Changing a minibinder against a DUF1380 domain-containing protein

The target is a DUF1380 domain-containing protein from Pseudomonadota.

Target sequence: MYGTTEALCAALTEQYKPDEPLALIVWTKEDVQDCLAEYHVTEIMAARIVALIDSLDDKHVCGVGEDTLVCILENLREEEAWHRQISVPAAALKNVLALAGEFMRLEDIQGGEGAAARNYPDEARALDALRKTLGK

Starting binder sequence: SRSRLYNRPANITRAQAAEIRRRLRASGILGGIPVDVQRLAPDVLRISARNINDLNLKVKIMRIVRLVIPGRFRLQHRQV

Structure prediction before any mutation:
């Protein structure tokens, strides 16, 4: 479960009898920052990591350790990198996209219609997005 | 000391990459989907499979990889 202290207390009271003994393991953003001290995690990023701990399938069987928190961190940083904007020369980008398009066309010739998109879905999506940016 | 172990750069071998591939296939976490494991550098490992971008799957993959590779390394996921 994930939420504010008030929300979590209400949820526990609703789900369990008053005299049922429980064991609770609590992660705060400070705990995440301490565990990942070598990664220089910001308070905002640590809060995002805490929010994702509850979404893990096997957190009760395998626990949540440093390697798990690093996987969450790297996944969040990868998502941020996809949104990062940079300025590039349009002519250089156009030439690179032409080469990538040729590769995709050859993949369809060898593997049949749709093979390139099946084999390289992330690359096909990126190519389409960059072509739209360039006006093609 | 645990932090010190993970702070040393890994030196991934081809034998370790092959062992990781075997463990990933045996584990069933990929549901029988073909998986490729490449050592790109001494401290960089790439795992390629269909539908590999799920966070829960990435966590399960890391747990298996860590059984084979100590030290600090970068794990790349490539969706094929």
């Amino acid at each position: 479960m994930y939420g504010t202290t008030e929300a979590l207390c209400a949820a526990l009271t609703e789900q369990y009898k008053p005299d049922e003994p429980l064991a609770l393991i609590v992660w705060t953003k400070e705990d995440v920052q301490d565990c990942l001290a070598e990664y220089h995690v910001t308070e905002i990023m640590a809060a995002r990591i805490v929010a994702l701990i509850d979404s893990l399938d096997d957190k009760h069987v395998c626990g949540v350790g440093e390697d798990t928190l690093v996987c969450i961190l790297e996944n969040l940083r990868e998502e941020e990198a996809w949104h990062r904007q940079i300025s590039v020369p349009a002519a250089a980008l156009k030439n690179v996209l032409a080469l990538a398009g040729e590769f995709m066309r050859l993949e369809d010739i060898q593997g049949g219609e749709g093979a390139a998109a099946r084999n390289y879905p992330d690359e096909a999506r990126a190519l389409d997005a960059l072509r739209k940016t360039l006006g093609k | 000391s645990r932090s010190r172990l993970y702070n040393r750069p890994a030196n991934i071998t081809r034998a370790q990459a092959a062992e990781i591939r075997r463990r990933l296939r045996a584990s069933g976490i990929l549901g029988g989907i073909p998986v490729d494991v490449q050592r790109l550098a001494p401290d960089v490992l790439r795992i390629s499979a269909r539908n590999i971008n799920d966070l829960n799957l990435k966590v399960k993959i890391m747990r298996i990889v860590r059984l084979v590779i100590p030290g600090r390394f970068r794990l790349q996921h490539r969706q094929v």

The structures and binding effects described here may be believable, but all are computed and none is measured.

Round 1 makes Y6→E in a binder loop, with L55→I and R63→E in the binder's second helix. How does it compare with the starting design?

Result: It ranks far lower, and the start remains the incumbent. No reliable pose emerges. Originally, binder L55 rests against target L56, I72 and N75, while R63 forms a salt bridge with target D58. Glutamate at 63 would face a like charge, a plausible cause, though the three changes cannot be separated.

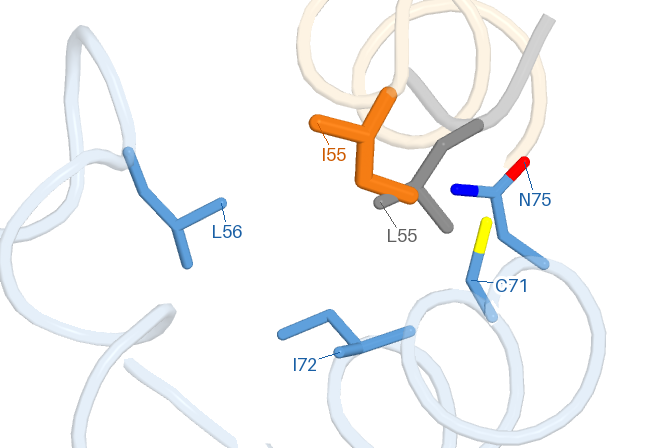
Binder L55→I beside target L56, C71, I72 and N75, with the old side chain gray, the new one orange and target residues blue. In every panel, a dashed line is a polar contact in that particular model; only those that persist from model to model count as bonds in the text.

Round 2 tries M62→R in the second helix. What does this do to the ranking?

Result: A predicted gain, and R62 enters the incumbent. Methionine lies against target D67 and C71. Arginine keeps those contacts, reaches V70, forms salt bridges with D67 and E74, and hydrogen-bonds to the D67 backbone. Its long stem and charged tip seem to suit a greasy patch bordered by acids, although binder K60 loses its salt bridge to target D57.

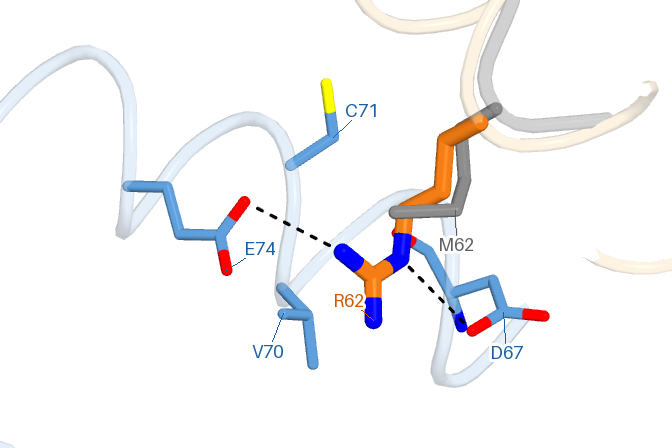
Binder M62→R with target D67, V70, C71 and E74.

Round 3 combines H77→Y, R78→K and Q79→N in the binder's third strand. Where does this variant land?

Result: It ranks higher, and all three changes carry forward. Binder K78 forms a salt bridge with target E123, where arginine had no lasting contact, and N79 hydrogen-bonds to target D122, which glutamine only grazed. Y77 gives up a backbone hydrogen bond to target E78, while binder Y6 gains one to target E66. The new polar pairings may help, but no single change can take the credit.

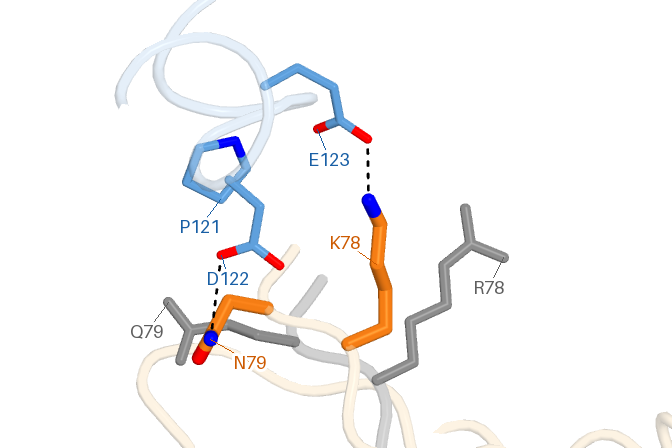
Binder R78→K and Q79→N with target P121, D122 and E123.

Round 4 makes Y6→H in the loop near the binder's N-terminus. Does the choice of ring matter?

Result: The ranking is about level, so Y6 stays. Tyrosine lies against target E66 and bonds to it through the backbone, whereas histidine only brushes E66 and D67. That close contact appears dispensable.

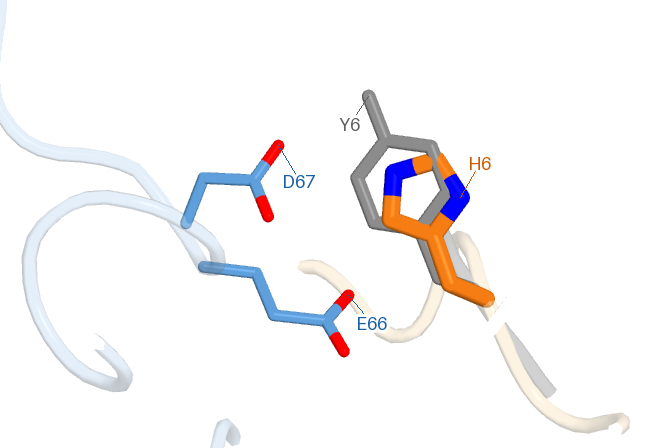
Binder Y6→H with target E66 and D67.

Round 5 brings together S3→N in that loop, K58→H in the second helix and L75→V in the third strand. What is their joint effect?

Result: There is no clear predicted difference, and the incumbent holds. Binder H58 keeps lysine's hydrogen bond to target N75 but lacks its salt bridge to target E78. V75 loses a backbone hydrogen bond to target E74, and position 3 is marginal either way. Neither lost bond looks essential, though new contacts from binder N56 and V59 may compensate.

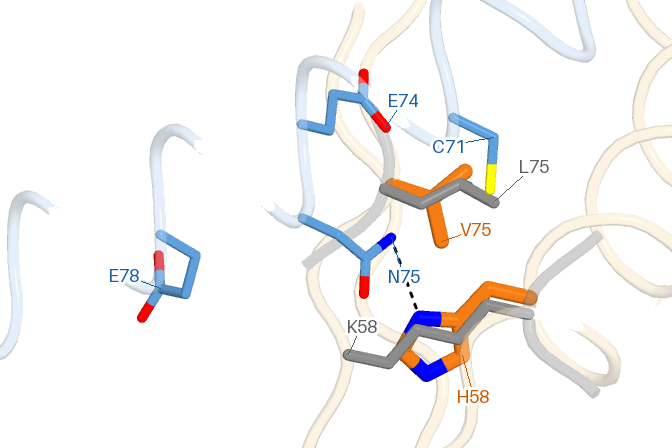
Binder K58→H and L75→V with target C71, E74, N75 and E78.

Round 6 tests R72→Y in the loop before the third strand. How does tyrosine fare?

Result: The variant ranks lower and is dropped. Binder R72 lies against target E38 and Y39 and forms a salt bridge with E38, while tyrosine merely grazes Y39. A flexible, positive side chain probably fits this acidic edge better than a rigid, neutral ring.

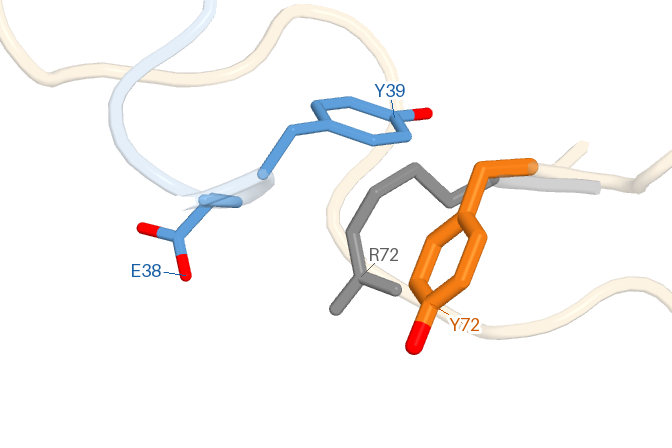
Binder R72→Y with target E38 and Y39.

Round 7 reverses a charge in the binder's first helix with R25→E. What follows?

Result: The ranking hardly moves, and R25 is kept. Neither side chain has a lasting contact with the target, which probably explains why charge matters so little here.

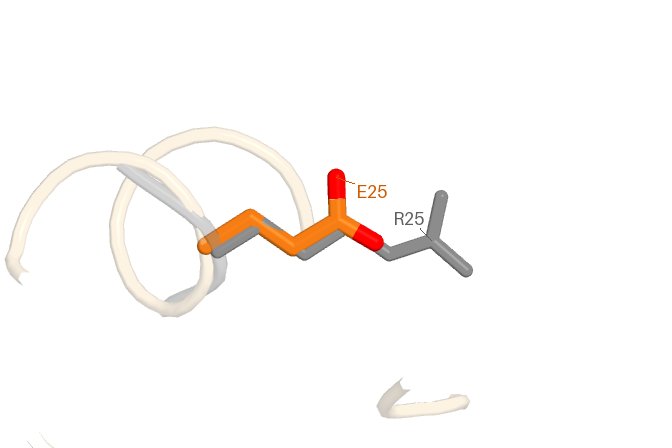
Binder R25→E, with no target residue near enough to draw.

Round 8 makes R2→V near the binder's N-terminus. How does the shorter side chain compare?

Result: It comes out about even, leaving the incumbent in place. Arginine hydrogen-bonds to the backbone of target V26 and touches W27, D31 and C35. Valine keeps only the W27 and C35 contacts, suggesting that arginine's polar interactions add little.

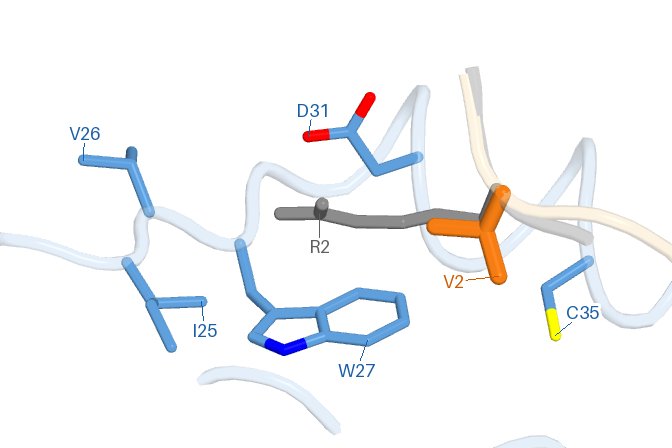
Binder R2→V with target I25, V26, W27, D31 and C35.

Round 9 changes the binder's first residue, S1→H. What happens to the ranking?

Result: It is essentially unchanged, and serine stays. S1 only skims target D34, and histidine finds no stable partner. Binder Y6 also loses its backbone bond to target E66, another sign that this bond is optional.

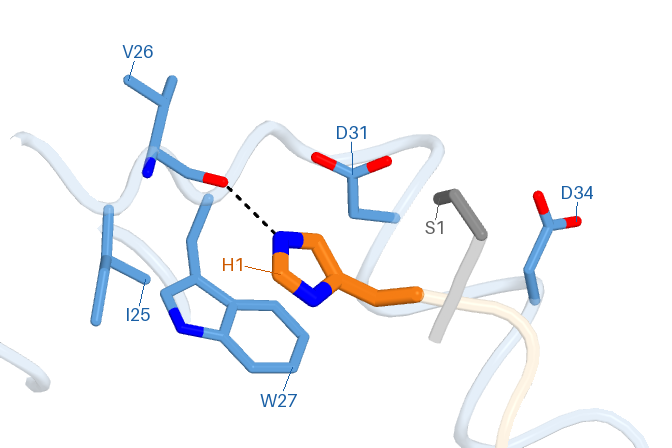
Binder S1→H with target I25, V26, W27, D31 and D34.

Round 10 makes F73→I, just before the binder's third strand. Does exchanging these hydrophobic residues matter?

Result: It brings a predicted loss, so F73 remains. Both residues only graze target E74, so direct contacts do not explain the outcome. Binder R2 and R4 lose some contacts, but the same ones vanish without penalty in round 5. Phenylalanine may instead support the binder's own structure.

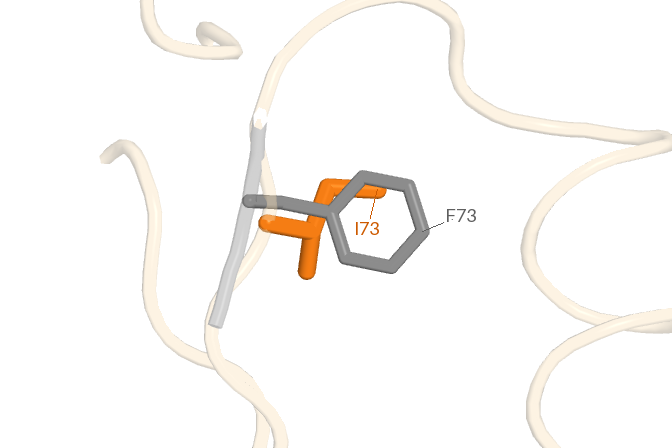
Binder F73→I, with no target residue close enough to show.

Round 11 alters the second helix with K58→R, K60→V and R66→S. How does the combination do?

Result: It ranks much lower and is set aside. Binder R58 keeps lysine's links to target N75 and E78, and V60 loses only a faint contact with target D58. At 66, packing and a salt bridge with target D67 give way to a hydrogen bond. That is the likeliest culprit, though the changes are not tested apart, and together they remove two positive charges near an acidic surface.

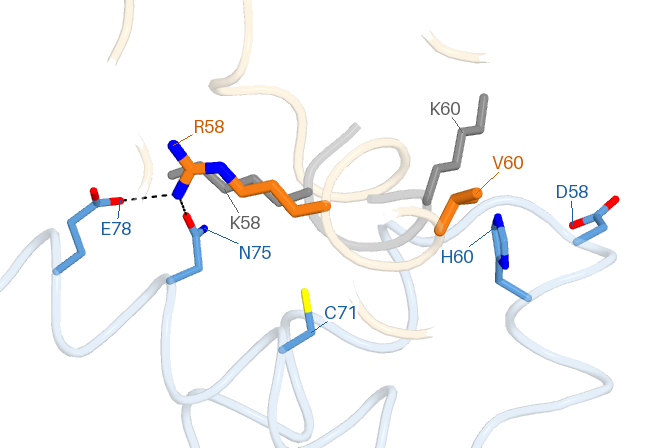
Binder K58→R and K60→V with target D58, H60, C71, N75 and E78.

Round 12 joins R4→L in the N-terminal loop to K58→H and R63→Y in the second helix. What is the outcome?

Result: A large predicted loss leaves the incumbent standing. The variant has no dependable pose. In the incumbent, binder R4, K58 and R63 form salt bridges with target E38, E78 and D58, respectively. Because H58 is tolerated in round 5, suspicion falls more on losing the arginines, or on removing so much charge at once.

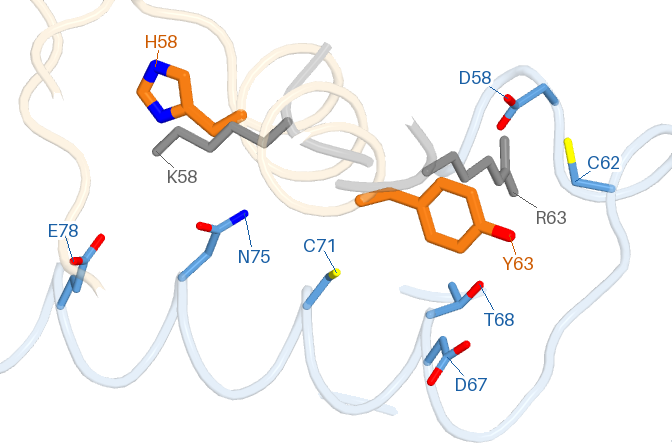
Binder R63→Y and K58→H with target D58, C62, D67, T68, C71, N75 and E78.

Round 13 makes L55→E and R63→Q in the second helix, plus K78→N in the third strand. Where does it rank?

Result: Far lower, and nothing is carried forward. The model finds no convincing pose. Binder L55 normally nestles among target L56, C71, I72 and N75, a largely nonpolar site where burying glutamate should be costly. The other changes remove the positive partners of target D58 and E123, so the blame may be shared.

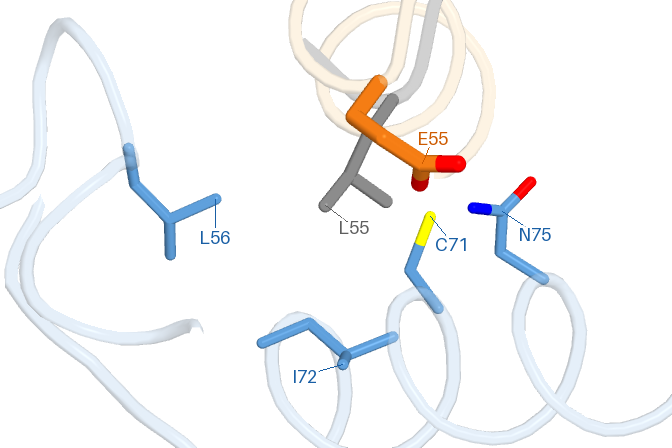
Binder L55→E, laid onto the earlier design's pose, with target L56, C71, I72 and N75.

Round 14 combines R62→L in the second helix, R72→I in a loop and N79→D in the third strand. How does this set compare?

Result: The predicted loss is large, and the incumbent stays. The pose shifts, with binder L62 touching only target D67 and the salt bridges to D67 and E74 gone. I72 loses hold of target E38 and Y39, and D79 no longer meets target D122, which would tend to repel it. Rounds 2 and 6 suggest that both arginines matter, though their shares here are unknown.

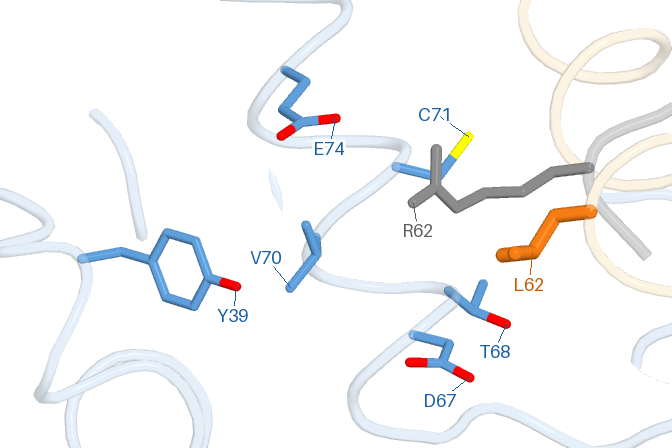
Binder R62→L with target Y39, D67, T68, V70, C71 and E74.

Round 15 puts V59→W in the second helix. What does the larger side chain do?

Result: It ranks higher, and W59 joins the incumbent. Valine touches only target C71. Tryptophan spreads across target L56, D67, T68 and C71 and hydrogen-bonds to the D57 backbone. It seems to fill space that valine leaves empty, with a ring NH suited to a backbone carbonyl. The gain comes even though binder N79 loses its hydrogen bond to target D122.

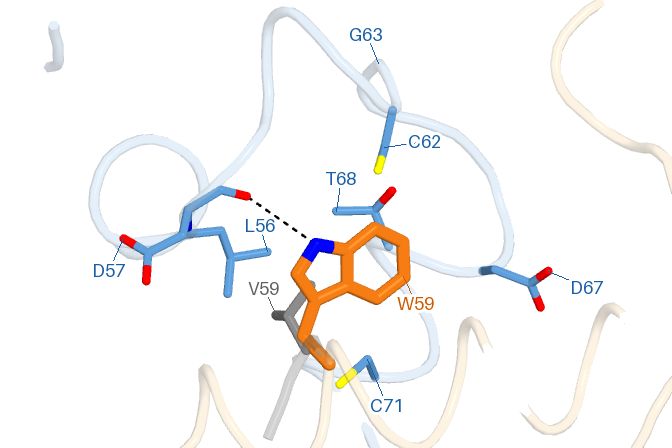
Binder V59→W with target L56, D57, C62, G63, D67, T68 and C71.

Round 16 makes R4→K in the N-terminal loop, K58→N in the second helix and Y77→N in the third strand. How does it fare?

Result: The variant ranks far lower and is discarded. No trustworthy pose is found. In the incumbent, binder R4 touches target D34 and C35 and pairs with E38, K58 links to target N75 and E78, and Y77 only skims E78. Lysine preserves the charge at 4, and round 5 tolerates a loss of charge at 58, so the contacts do not readily explain so steep a fall.

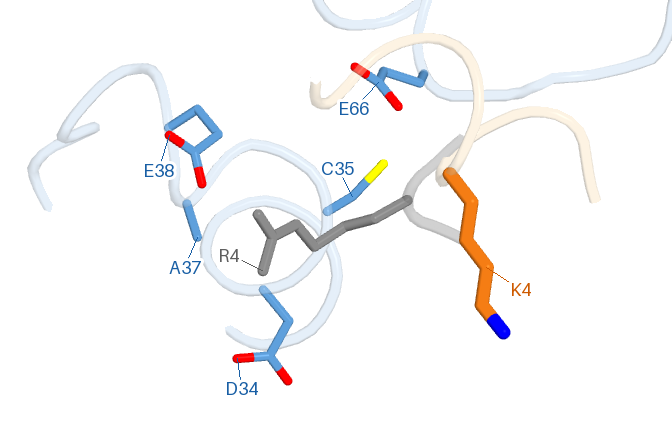
Binder R4→K, laid onto the earlier design's pose, with target D34, C35, A37, E38 and E66.

Round 17 tries N53→S in a loop, R63→Y in the second helix and R74→I in the third strand. What is the effect?

Result: A large predicted loss, so the incumbent is retained. The binder adopts a different pose, with Y63 against target L56, C71 and I72, where binder L55 previously sat. The R63 salt bridge to target D58 and its contact with C62 are gone. Binder N53 and R74 have little or no contact to lose, which points to position 63 without isolating it.

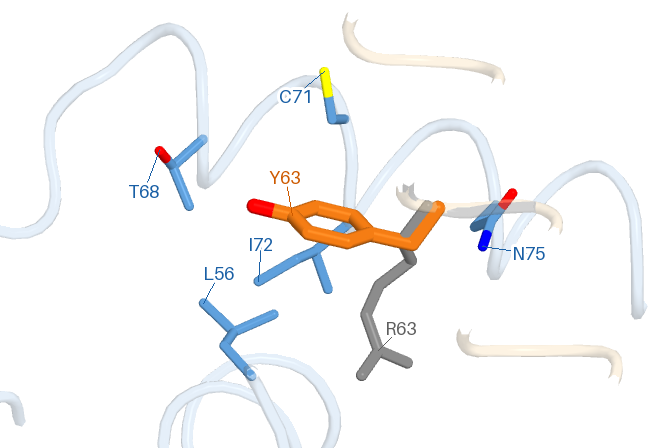
Binder R63→Y with target L56, T68, C71, I72 and N75, with the old binder laid onto the new pose.

Round 18 makes L55→M in the second helix. How does methionine compare with leucine?

Result: It ranks much lower, and L55 stays. The binder takes a different pose, in which methionine touches target L52 and L56 and loses leucine's contacts with C71, I72 and N75. Both side chains are hydrophobic, so leucine's particular shape probably matters.

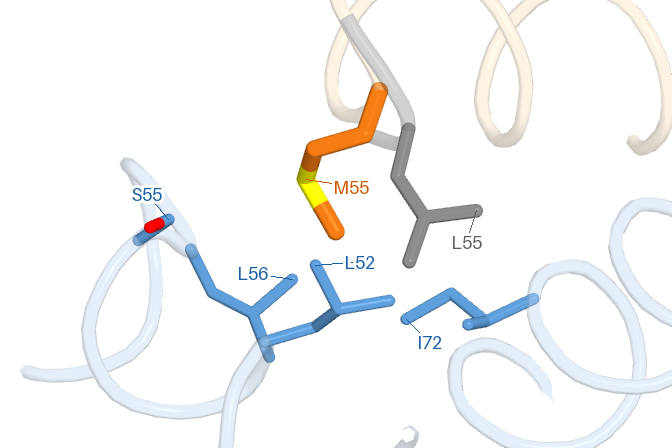
Binder L55→M with target L52, S55, L56 and I72, with the old binder laid onto the new pose.

The best design overall comes from round 15 and carries V59→W, M62→R, H77→Y, R78→K and Q79→N. It ranks far higher than the start, and its interface is predicted with confidence.

Final binder sequence: SRSRLYNRPANITRAQAAEIRRRLRASGILGGIPVDVQRLAPDVLRISARNINDLNLKWKIRRIVRLVIPGRFRLQYKNV

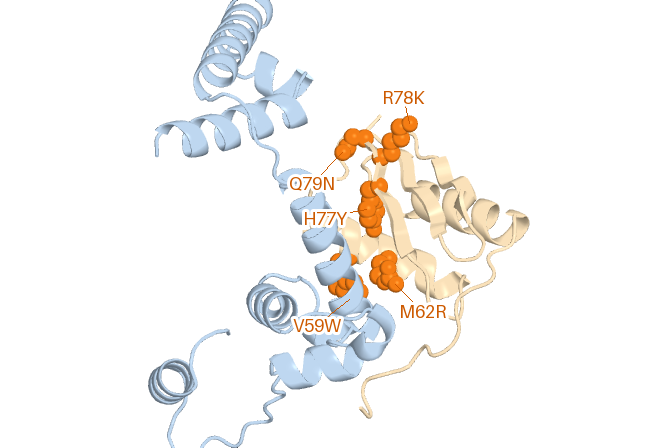
The final complex, with the target pale blue, the binder pale orange and the side chains that differ from the start as orange spheres.

The predictions favor a binder whose second helix covers the target's nonpolar patch and offers positive charges to the surrounding acids. At the center, they favor leucine at binder position 55, against target L56, C71, I72 and N75, and a broad tryptophan at 59. Beside these, binder N56 hydrogen-bonds to the backbone of target S55 and D57, though no round tests it.

Around that center, arginine is favored at binder position 62, facing target D67 and E74, and at 72, facing E38 and Y39. R63 opposite target D58, R66 opposite D67 and R4 opposite E38 also look worth keeping, although they are only replaced alongside other changes. Position 58 appears to accept lysine or histidine, both of which hydrogen-bond to target N75. The Y77, K78 and N79 set is favored as a group, while binder positions 1, 2, 6 and 25 tolerate the substitutions tried.

The predictions argue against replacing binder L55, even with another hydrophobic residue, against stripping positive charge from the acidic rim, and against assuming that a residue such as binder F73 is free to change because it makes little contact with the target.